# Design review: a nanobody against an Aerococcus HxlR-family transcriptional regulator

Target, the HxlR-family transcriptional regulator from Aerococcus: MSEQHIPSLCRKFEQGFQLLGKKWNGLIIQSLLKGPLRFSELRDHIDGISDRVLTERLRELTCLGILERVTQCSDCHKYTYYALTQKGQDLETVLTSLHSWSDEWVELDK

Starting nanobody, numbered sequentially rather than by an antibody scheme: EVQLVESGGGLVQPGGSLRLSCAASGFPFDDYFMSWVRQAPGKGLEWVATIFPSGDSTDYVDSVKGRFTISRDNAKKSLYLQMNSLRAEDTAVYYCARDDGPDYDFDYRGQGTLVTVSS

Here is the predicted structure of the unmutated complex.
Amino acid sequence: MSEQHIPSLCRKFEQGFQLLGKKWNGLIIQSLLKGPLRFSELRDHIDGISDRVLTERLRELTCLGILERVTQCSDCHKYTYYALTQKGQDLETVLTSLHSWSDEWVELDK
Amino acid sequence: EVQLVESGGGLVQPGGSLRLSCAASGFPFDDYFMSWVRQAPGKGLEWVATIFPSGDSTDYVDSVKGRFTISRDNAKKSLYLQMNSLRAEDTAVYYCARDDGPDYDFDYRGQGTLVTVSS
């Protein structure tokens, strides 16, 4: 039997798709493309997300190396921000393509 | 100028209740996870409860579940702990603590308020 199995990229593509296909992940990454945000800013950018779900997603994305926690001191105040790593930032082209596709094909409210 | 000022401690009999308060100032209170931690005489710090920044989620150590309720008022920059059905083992100095992320790694605590549960 010499039949070939179909395509070599299935596992990596599946992992990438599972990452972006999970509710909220794409919106979290999109929110961070222009710079770091605090927890409350992310919550406010993403309508409907609960604090617990946002916490879980941020922990998962940090574990996957997509984002990192950054702590800065400013005038004796300690602030924690979430920022995309280079791995996370490289998803910008994917999200830009999704925007272009959505602009052409997605219809809202009907 | 970060300040966390606890109040409401005192002497109470077993089965009694107390409500602890913590007034916060000097930081954007609604950005932070807030916790109560306690230190019994001669013991180390023990985590008691945490409330998420918006107040919509809470976590408790098993020994206080069903008896203690953590709450916050972000408009007043205040944290609370309602303690019911108090037991002798709840005797401790209770501290208000803040945490700047979801990993429960608090970076500041107040001076504490003493709760004594004694028959």

All structures and changes in binding described here were predicted by computation, and none was checked by measurement.

## Variant 1: S54D and S57L

The predicted binding outlook for S54D with S57L was negative, so the starting design remained the incumbent. In its CDR2 loop, Ser54 hydrogen-bonded to target Asp51 through both backbone and side chain, while Ser57 hydrogen-bonded to target Arg52 and lay against it.

The variant could not be placed reliably on the target. An aspartate would presumably repel Asp51, and a leucine side chain cannot hydrogen-bond to Arg52, but either edit could have caused the decline.

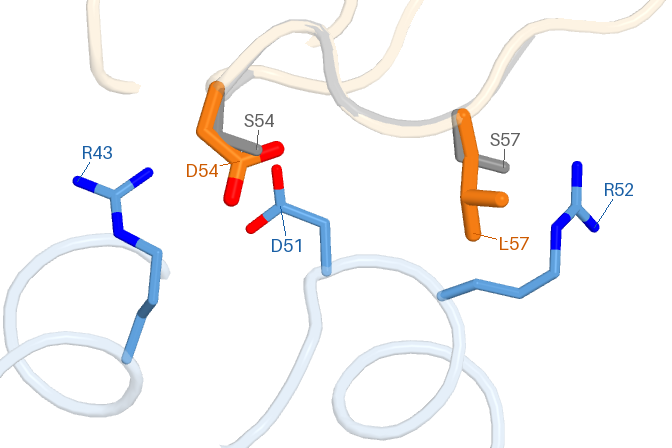
S54D and S57L laid onto the incumbent's pose, with old side chains in gray, new ones in orange, and target Arg43, Asp51 and Arg52 in blue. Each close-up shows one of several predicted models, with close polar atoms joined by dashes; only those that persist from model to model count as bonds in the text.

## Variant 2: S54N and D100W

Consider S54N with D100W, which worsened predicted binding. Binder Asp100, in CDR3, had formed a salt bridge with target Arg69 and rested against target Thr80. No dependable pose emerged for the variant. Tryptophan removed the charge and added considerable bulk, while asparagine, though still polar, may have reached too far to reproduce serine's bonding to target Asp51.

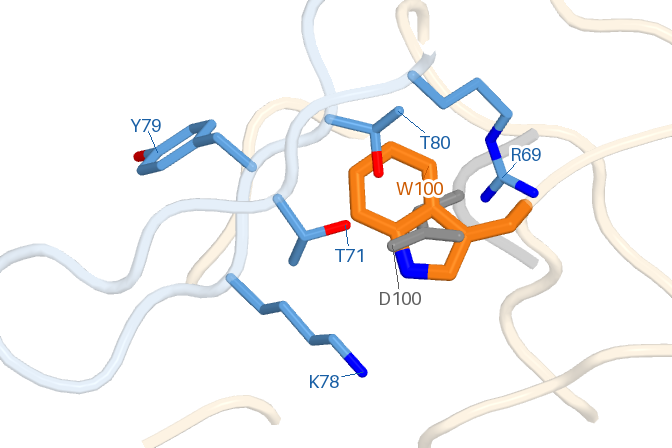
D100W overlaid on the incumbent's pose, near target Arg69, Lys78 and Thr80.

## Variant 3: G26Y and S54F

G26Y with S54F probably impaired binding, according to the prediction. The backbone of binder Gly26, in CDR1, had hydrogen-bonded to target His77, and the variant's contacts were uncertain. Tyrosine may have disfavored a backbone shape open to glycine, and phenylalanine offered target Asp51 no hydroxyl. Every replacement for binder Ser54 had been larger and had fared worse, suggesting a need for a small donor, although each came with a second edit.

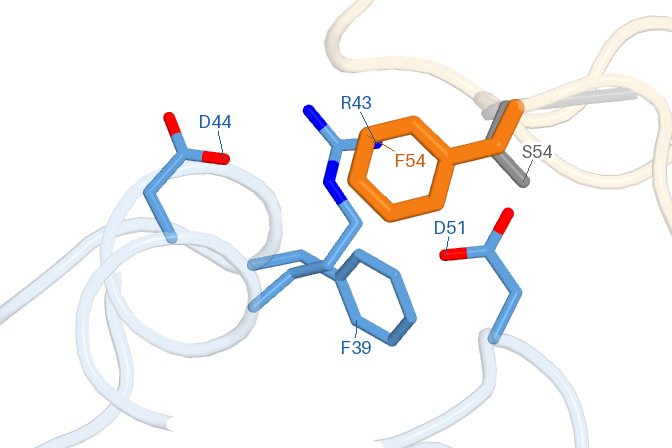
S54F overlaid on the incumbent's pose, with target Phe39, Arg43, Asp44 and Asp51.

## Variant 4: F52Y and D56K

So, the F52Y and D56K variant versus the incumbent: the variant was predicted to bind more weakly. In CDR2, binder Phe52 had lain across target Asp51, Arg52 and Thr55, and binder Asp56 had sat near the like charge of Asp51.

Lysine could in principle have turned that repulsion into attraction, but no trustworthy pose showed it doing so. The tyrosine hydroxyl may have crowded a closely fitted ring, or the loss of Asp56 may itself have been costly.

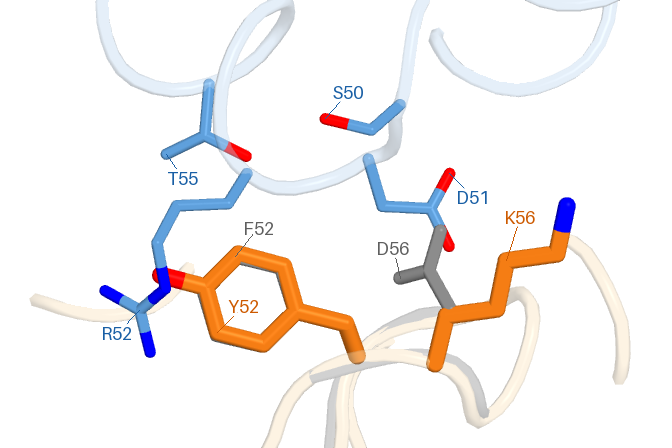
F52Y and D56K laid onto the incumbent's pose, beside target Asp51, Arg52 and Thr55.

## Variant 5: P53K and D100Q

Introduced into the binder, P53K and D100Q compromised its predicted affinity. Pro53, in CDR2, had leaned on target Phe39, and lysine replaced that rigid, nonpolar ring with a flexible, charged chain. Glutamine kept binder position 100 polar but could not form a salt bridge with target Arg69. Both were plausible costs, and the variant's placement was too uncertain to distinguish them.

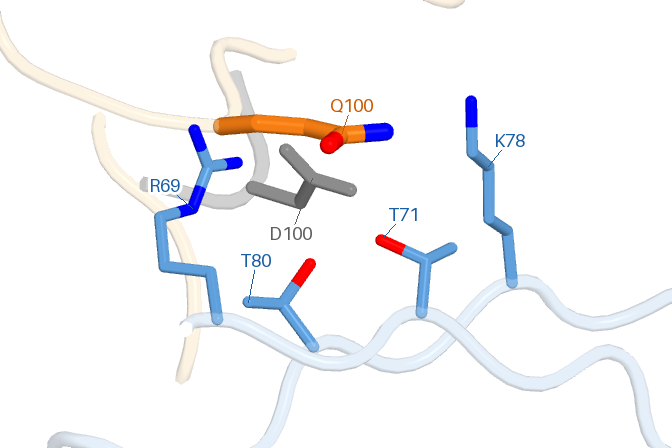
D100Q overlaid on the incumbent's pose, near target Arg69, Lys78 and Thr80.

## Variant 6: D56Y

The computed consequence of D56Y was weakened binding. This edit alone removed the binder's negative charge beside target Asp51, yet it left no well-defined complex. The old contacts did not explain the result. Since the variant carrying lysine here had also declined, the short aspartate may have suited the shape of CDR2 better than a large side chain.

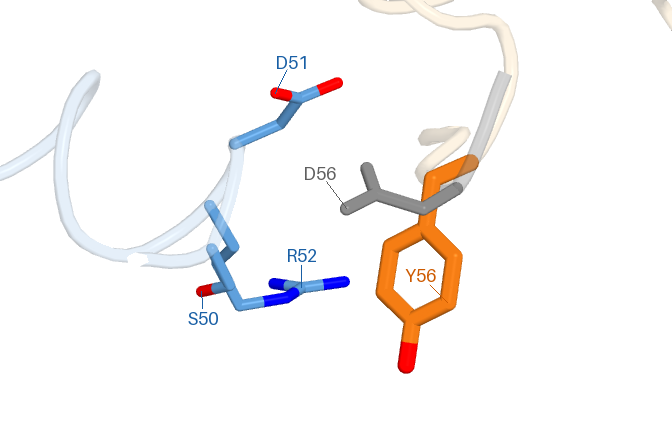
D56Y beside target Ser50, Asp51 and Arg52.

## Variant 7: T58I

For T58I, the predicted binding outlook was neutral, and the edit was not kept. Binder Thr58 had hydrogen-bonded to target Arg52 through its backbone, whereas Ile58 only grazed that residue. The threonine side chain apparently contributed little, and neighboring CDR2 residues may have been enough to hold the arginine.

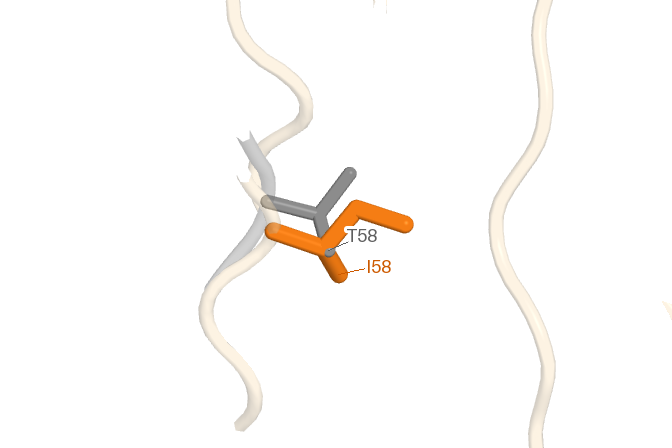
T58I, with no target residue near enough to be drawn.

## Variant 8: D107T

Consider D107T, which worsened binding in the prediction. Binder Asp107, late in CDR3, had rested against target Lys78. Threonine is similar in size but neutral and branched, and the variant had no reliable pose. A negative charge near the lysine may have been useful even without a direct salt bridge.

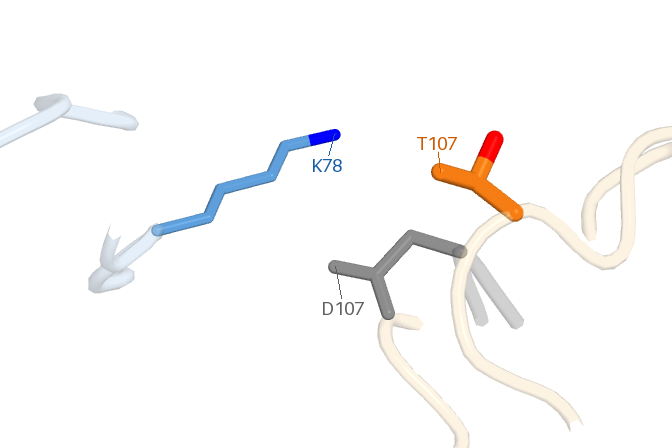
D107T laid onto the incumbent's pose, next to target Lys78.

## Variant 9: P102A

P102A probably impaired binding, as modelled. In CDR3, the ring of binder Pro102 had sat against target Thr55 while its backbone hydrogen-bonded to target Arg59. The new contacts could not be established. Alanine can make the same backbone bond, so the likelier losses were the ring's contact surface and its stiffening of the loop.

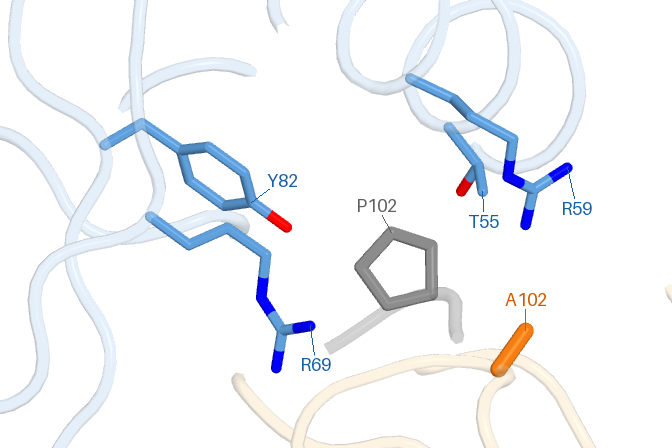
P102A with target Thr55, Arg59, Arg69 and Tyr82.

## Variant 10: M34I and G101T

So, M34I with G101T versus the incumbent: the variant was predicted to bind far more tightly, and it became the new incumbent. Binder Gly101, in CDR3, had only brushed target Arg69 and Tyr82, whereas Thr101 hydrogen-bonded to Tyr82. Position 34, in CDR1, made no lasting target contact as either methionine or isoleucine.

The changes spread beyond the edited sites. Target Arg43 gained a hydrogen bond with the backbone of binder Asp30 and a salt bridge with binder Asp31, and binder Asp99 paired with target Lys78. Threonine may have filled a gap and steadied CDR3, while isoleucine may have adjusted CDR1 from within. Neither edit was tried alone, so the credit belonged to the pair.

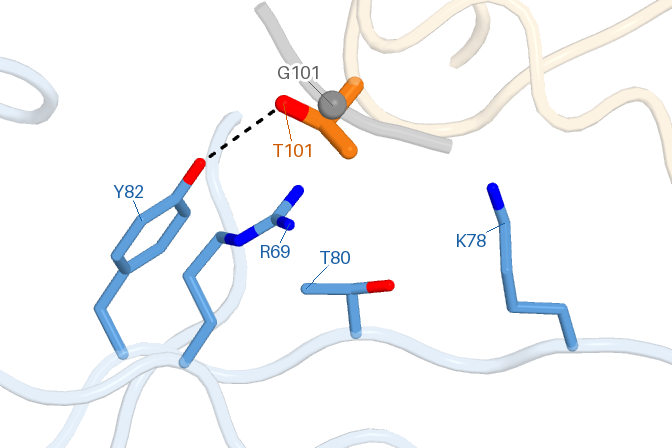
G101T with target Arg69, Lys78, Thr80 and Tyr82.

## Variant 11: D30S

Introduced into the binder, D30S improved its predicted affinity, and it joined M34I and G101T in the incumbent. Ser30, in CDR1, kept the backbone hydrogen bond that aspartate had made to target Arg43.

The differences appeared in CDR3. Target Lys78 gained a salt bridge with binder Asp105 and lost one with binder Asp103, and binder Thr101 lost its hydrogen bond to target Tyr82 while staying in contact. That bond was evidently dispensable. The local contacts did not explain the gain, though removing a charge beside binder Asp31 may have eased repulsion within the loop.

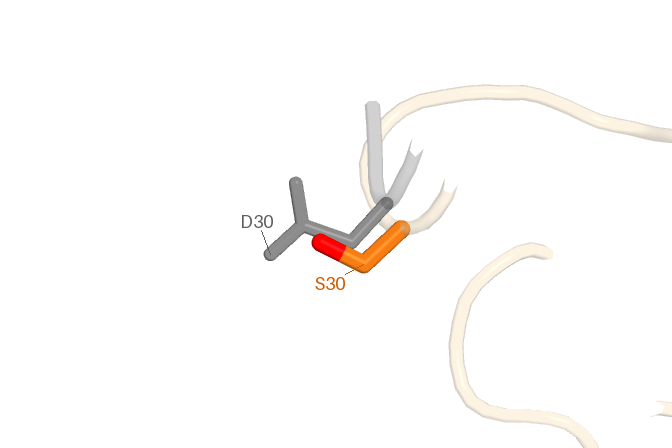
D30S, with no target residue close enough to appear.

## Variant 12: D59R

The predicted consequence of D59R was greatly weakened binding. Binder Asp59, at the end of CDR2, had formed a salt bridge with target Arg52, and the variant found no convincing placement. Reversing the charge presumably set one arginine against another, turning an attraction into a repulsion.

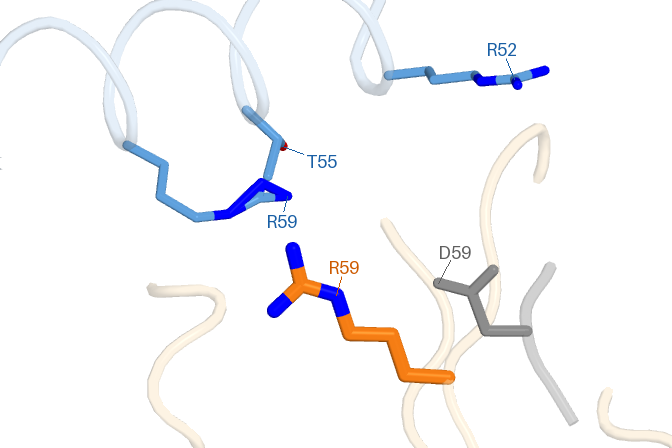
D59R with target Arg52, Thr55 and Arg59.

## Variant 13: F33W and P53K

The computed binding outlook for F33W with P53K was strongly negative. In the incumbent, binder Phe33 lay against target Phe39, and binder Pro53 now rested on target Asp51. The variant's pose was unresolved. Tryptophan may have been too large for the aromatic contact, but P53K had also featured in variant 5, so losing the proline's rigidity could have contributed to both declines.

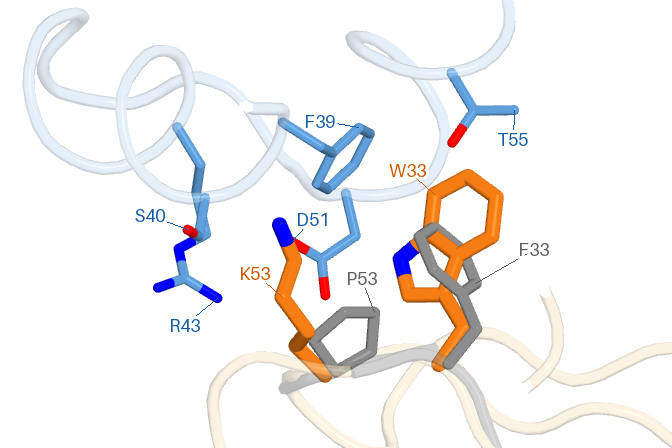
F33W and P53K overlaid on the incumbent's pose, near target Phe39, Arg43, Asp51 and Thr55.

## Variant 14: D100E and T101I

Consider D100E with T101I, which sharply worsened predicted binding. Binder Asp100 had by now become a hub, forming salt bridges with target Arg38 and Lys78 and nestling against target Thr80, with hydrogen bonds to its backbone and side chain. Binder Thr101 sat against target Thr80 and Tyr82.

No reliable complex was obtained. Glutamate kept the charge, but its extra carbon may have carried it past those partners, while isoleucine exchanged a hydroxyl for more nonpolar bulk. Preserving charge and branching was not enough.

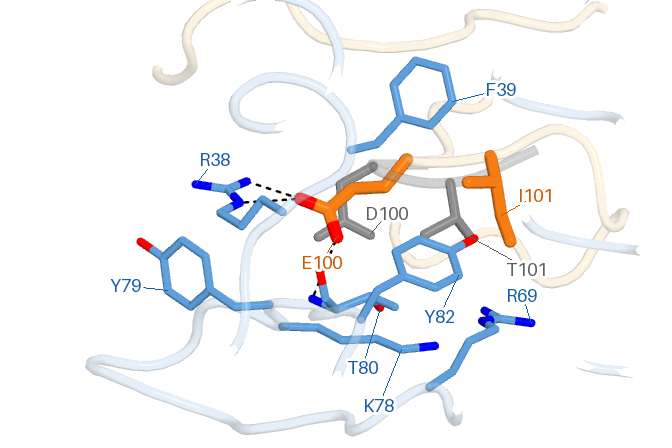
D100E and T101I among target Arg38, Lys78, Thr80 and Tyr82.

## Variant 15: D99T

D99T probably impaired binding, judging by the prediction. Binder Asp99 had formed a salt bridge with target Lys78, and Thr99 made no persistent contact. Binder Asp100 also lost its salt bridge to Lys78 and a hydrogen bond to target Thr80, and the backbone of binder Asp105 let go of Lys78. Asp99 thus seemed to help position the lysine for the rest of CDR3.

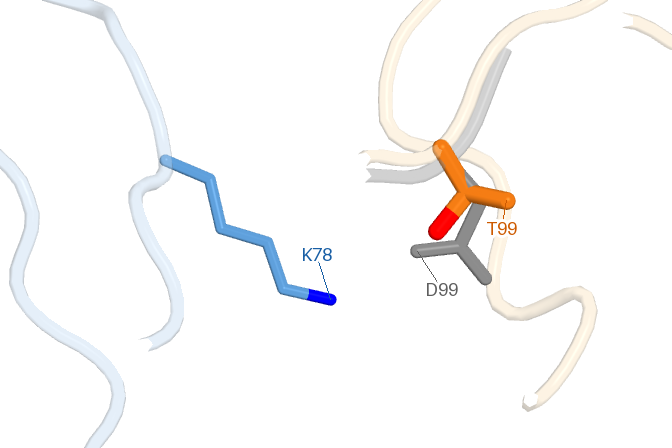
D99T beside target Lys78.

## Variant 16: Y32D and D100N

So, Y32D with D100N versus the incumbent: the variant was expected to bind far more weakly. Binder Tyr32 had hydrogen-bonded to target Arg38, but Asp32 found no stable partner. Asn100 gave up the aspartate's network with target Arg38, Lys78 and Thr80, making only a hydrogen bond from its backbone to target Arg69.

The binder shifted on the target. Its Pro28 met target Tyr79 and its Asp31 paired with target Arg38, while its Val2, Ser30 and Asp31 lost contacts with target His77, Arg43 and Ser40, respectively. The new contacts resembled those of the starting design, suggesting that the edited residues had helped hold the later arrangement.

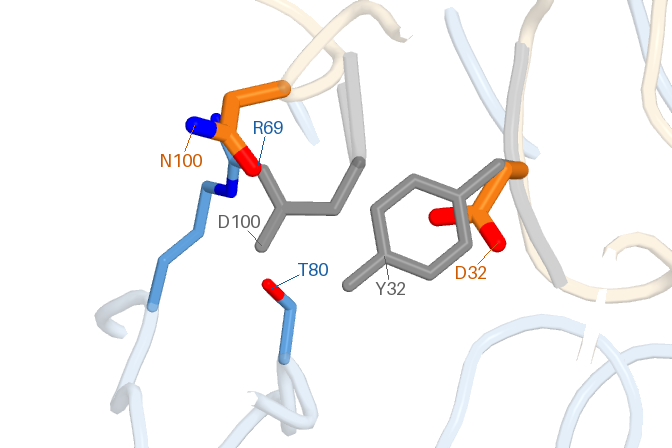
Y32D and D100N with target Arg69 and Thr80, the old binder laid onto the new pose.

## Variant 17: D107G

Introduced into the binder, D107G severely compromised its computed affinity. Asp107 had lain along target Lys78 and hydrogen-bonded to its backbone, and glycine kept neither contact. Binder Asp99 and Asp100 also lost their salt bridges to Lys78, and binder Arg98 lost its hydrogen bond to target His77. A new contact between binder Pro102 and target Phe39 did not compensate. Together with D107T, this suggested that the aspartate helped seat CDR3 around the lysine.

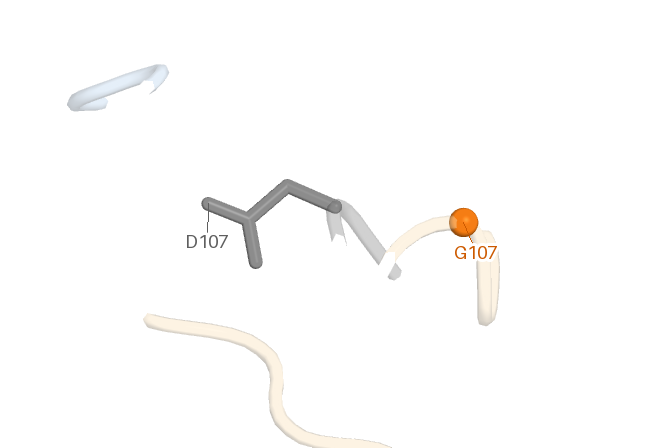
D107G, with the old binder laid onto the new pose and no target residue near enough to show.

## Variant 18: D100N

The modelled consequence of D100N alone was much weaker binding. Asparagine nearly matches aspartate in shape but cannot form its salt bridges with target Arg38 and Lys78. Although the variant's own contacts were uncertain, this pointed to the charge as important. It also showed that D100N could produce a large decline without Y32D, leaving that edit's separate effect unknown.

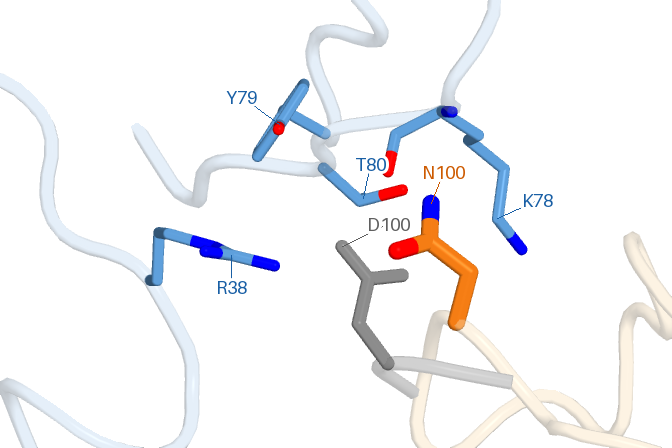
D100N overlaid on the incumbent's pose, with target Arg38, Lys78, Tyr79 and Thr80.

## Variant 19: F33H and T101Y

For F33H with T101Y, the predicted binding outlook was strongly negative. Binder Phe33 had rested on target Phe39, whereas His33 touched and hydrogen-bonded to target Thr55. Where binder Thr101 had met target Thr80 and Tyr82, Tyr101 lay against target Thr55, Leu58 and Arg59. It hydrogen-bonded to the backbones of Thr55 and Arg59 and, through its own backbone, to target Arg69.

The pose moved, with the same exchanges at binder Val2, Pro28, Ser30 and Asp31 as in variant 16. The tyrosine may have been too large for threonine's place, or histidine a poor partner for Phe39. Either way, the new contacts apparently failed to repay the disruption.

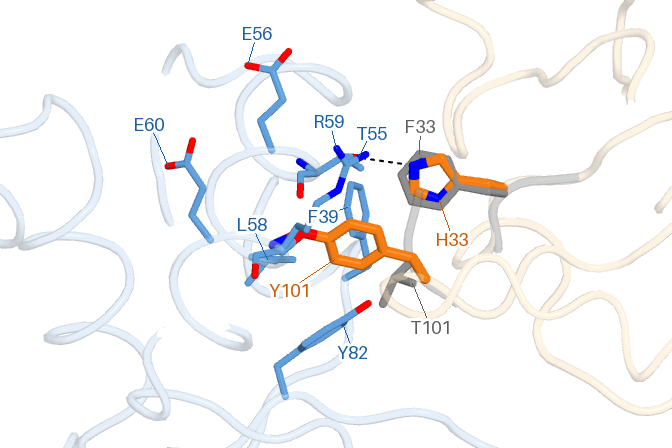
F33H and T101Y with target Phe39, Thr55, Leu58 and Arg59, the old binder laid onto the new pose.

## The final design: D30S, M34I and G101T

Variant 11 was the best design overall. It was predicted to bind far better than the starting nanobody, with moderate confidence in its modelled interface.

Final sequence: EVQLVESGGGLVQPGGSLRLSCAASGFPFSDYFISWVRQAPGKGLEWVATIFPSGDSTDYVDSVKGRFTISRDNAKKSLYLQMNSLRAEDTAVYYCARDDTPDYDFDYRGQGTLVTVSS

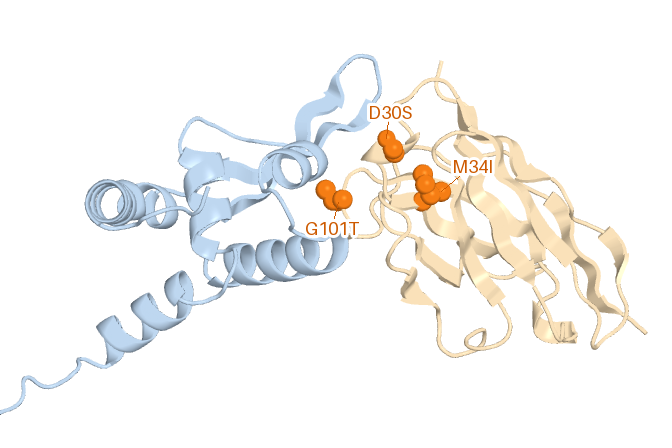
The final complex, with the target in pale blue, the binder in pale orange, and the side chains from D30S, M34I and G101T as orange spheres.

## What this target wants from a binder

The predictions favored an acidic CDR3 gathered around target Lys78, which was held by binder Asp99, Asp100, Asp105 and Asp107. Single edits supported keeping aspartate at 99, 100 and 107, with Asp100 also reaching target Arg38 and Thr80. Binder Asp103 paired with target Arg69, though neither it nor Asp105 was edited. Between these acids, the favored loop had a compact Thr101 against target Thr80 and Tyr82, introduced together with Ile34, and a rigid Pro102 against target Thr55.

In CDR2, the predictions favored Asp59 opposite target Arg52, and they preferred Asp56 to tyrosine despite the nearby like charge. Binder Phe52, Pro53 and Ser54 supplied an aromatic face, a rigid ring and a small donor around target Asp51. In CDR1, serine was preferred to aspartate at 30, while Asp31, Tyr32 and Phe33 met target Arg43, Arg38 and Phe39. Support for binder positions 32, 33 and 52 to 54 came only from contacts and paired edits, and Asp31 was never changed. Position 58 tolerated isoleucine.

The predictions argued against neutralizing or reversing the acids whose side chains engaged target arginines and lysines, against replacing the loop prolines and, less directly, against adding bulk at close contacts. They favored designs that kept the network around target Lys78 intact and the pose undisturbed, even over those that offered new contacts at the edited site.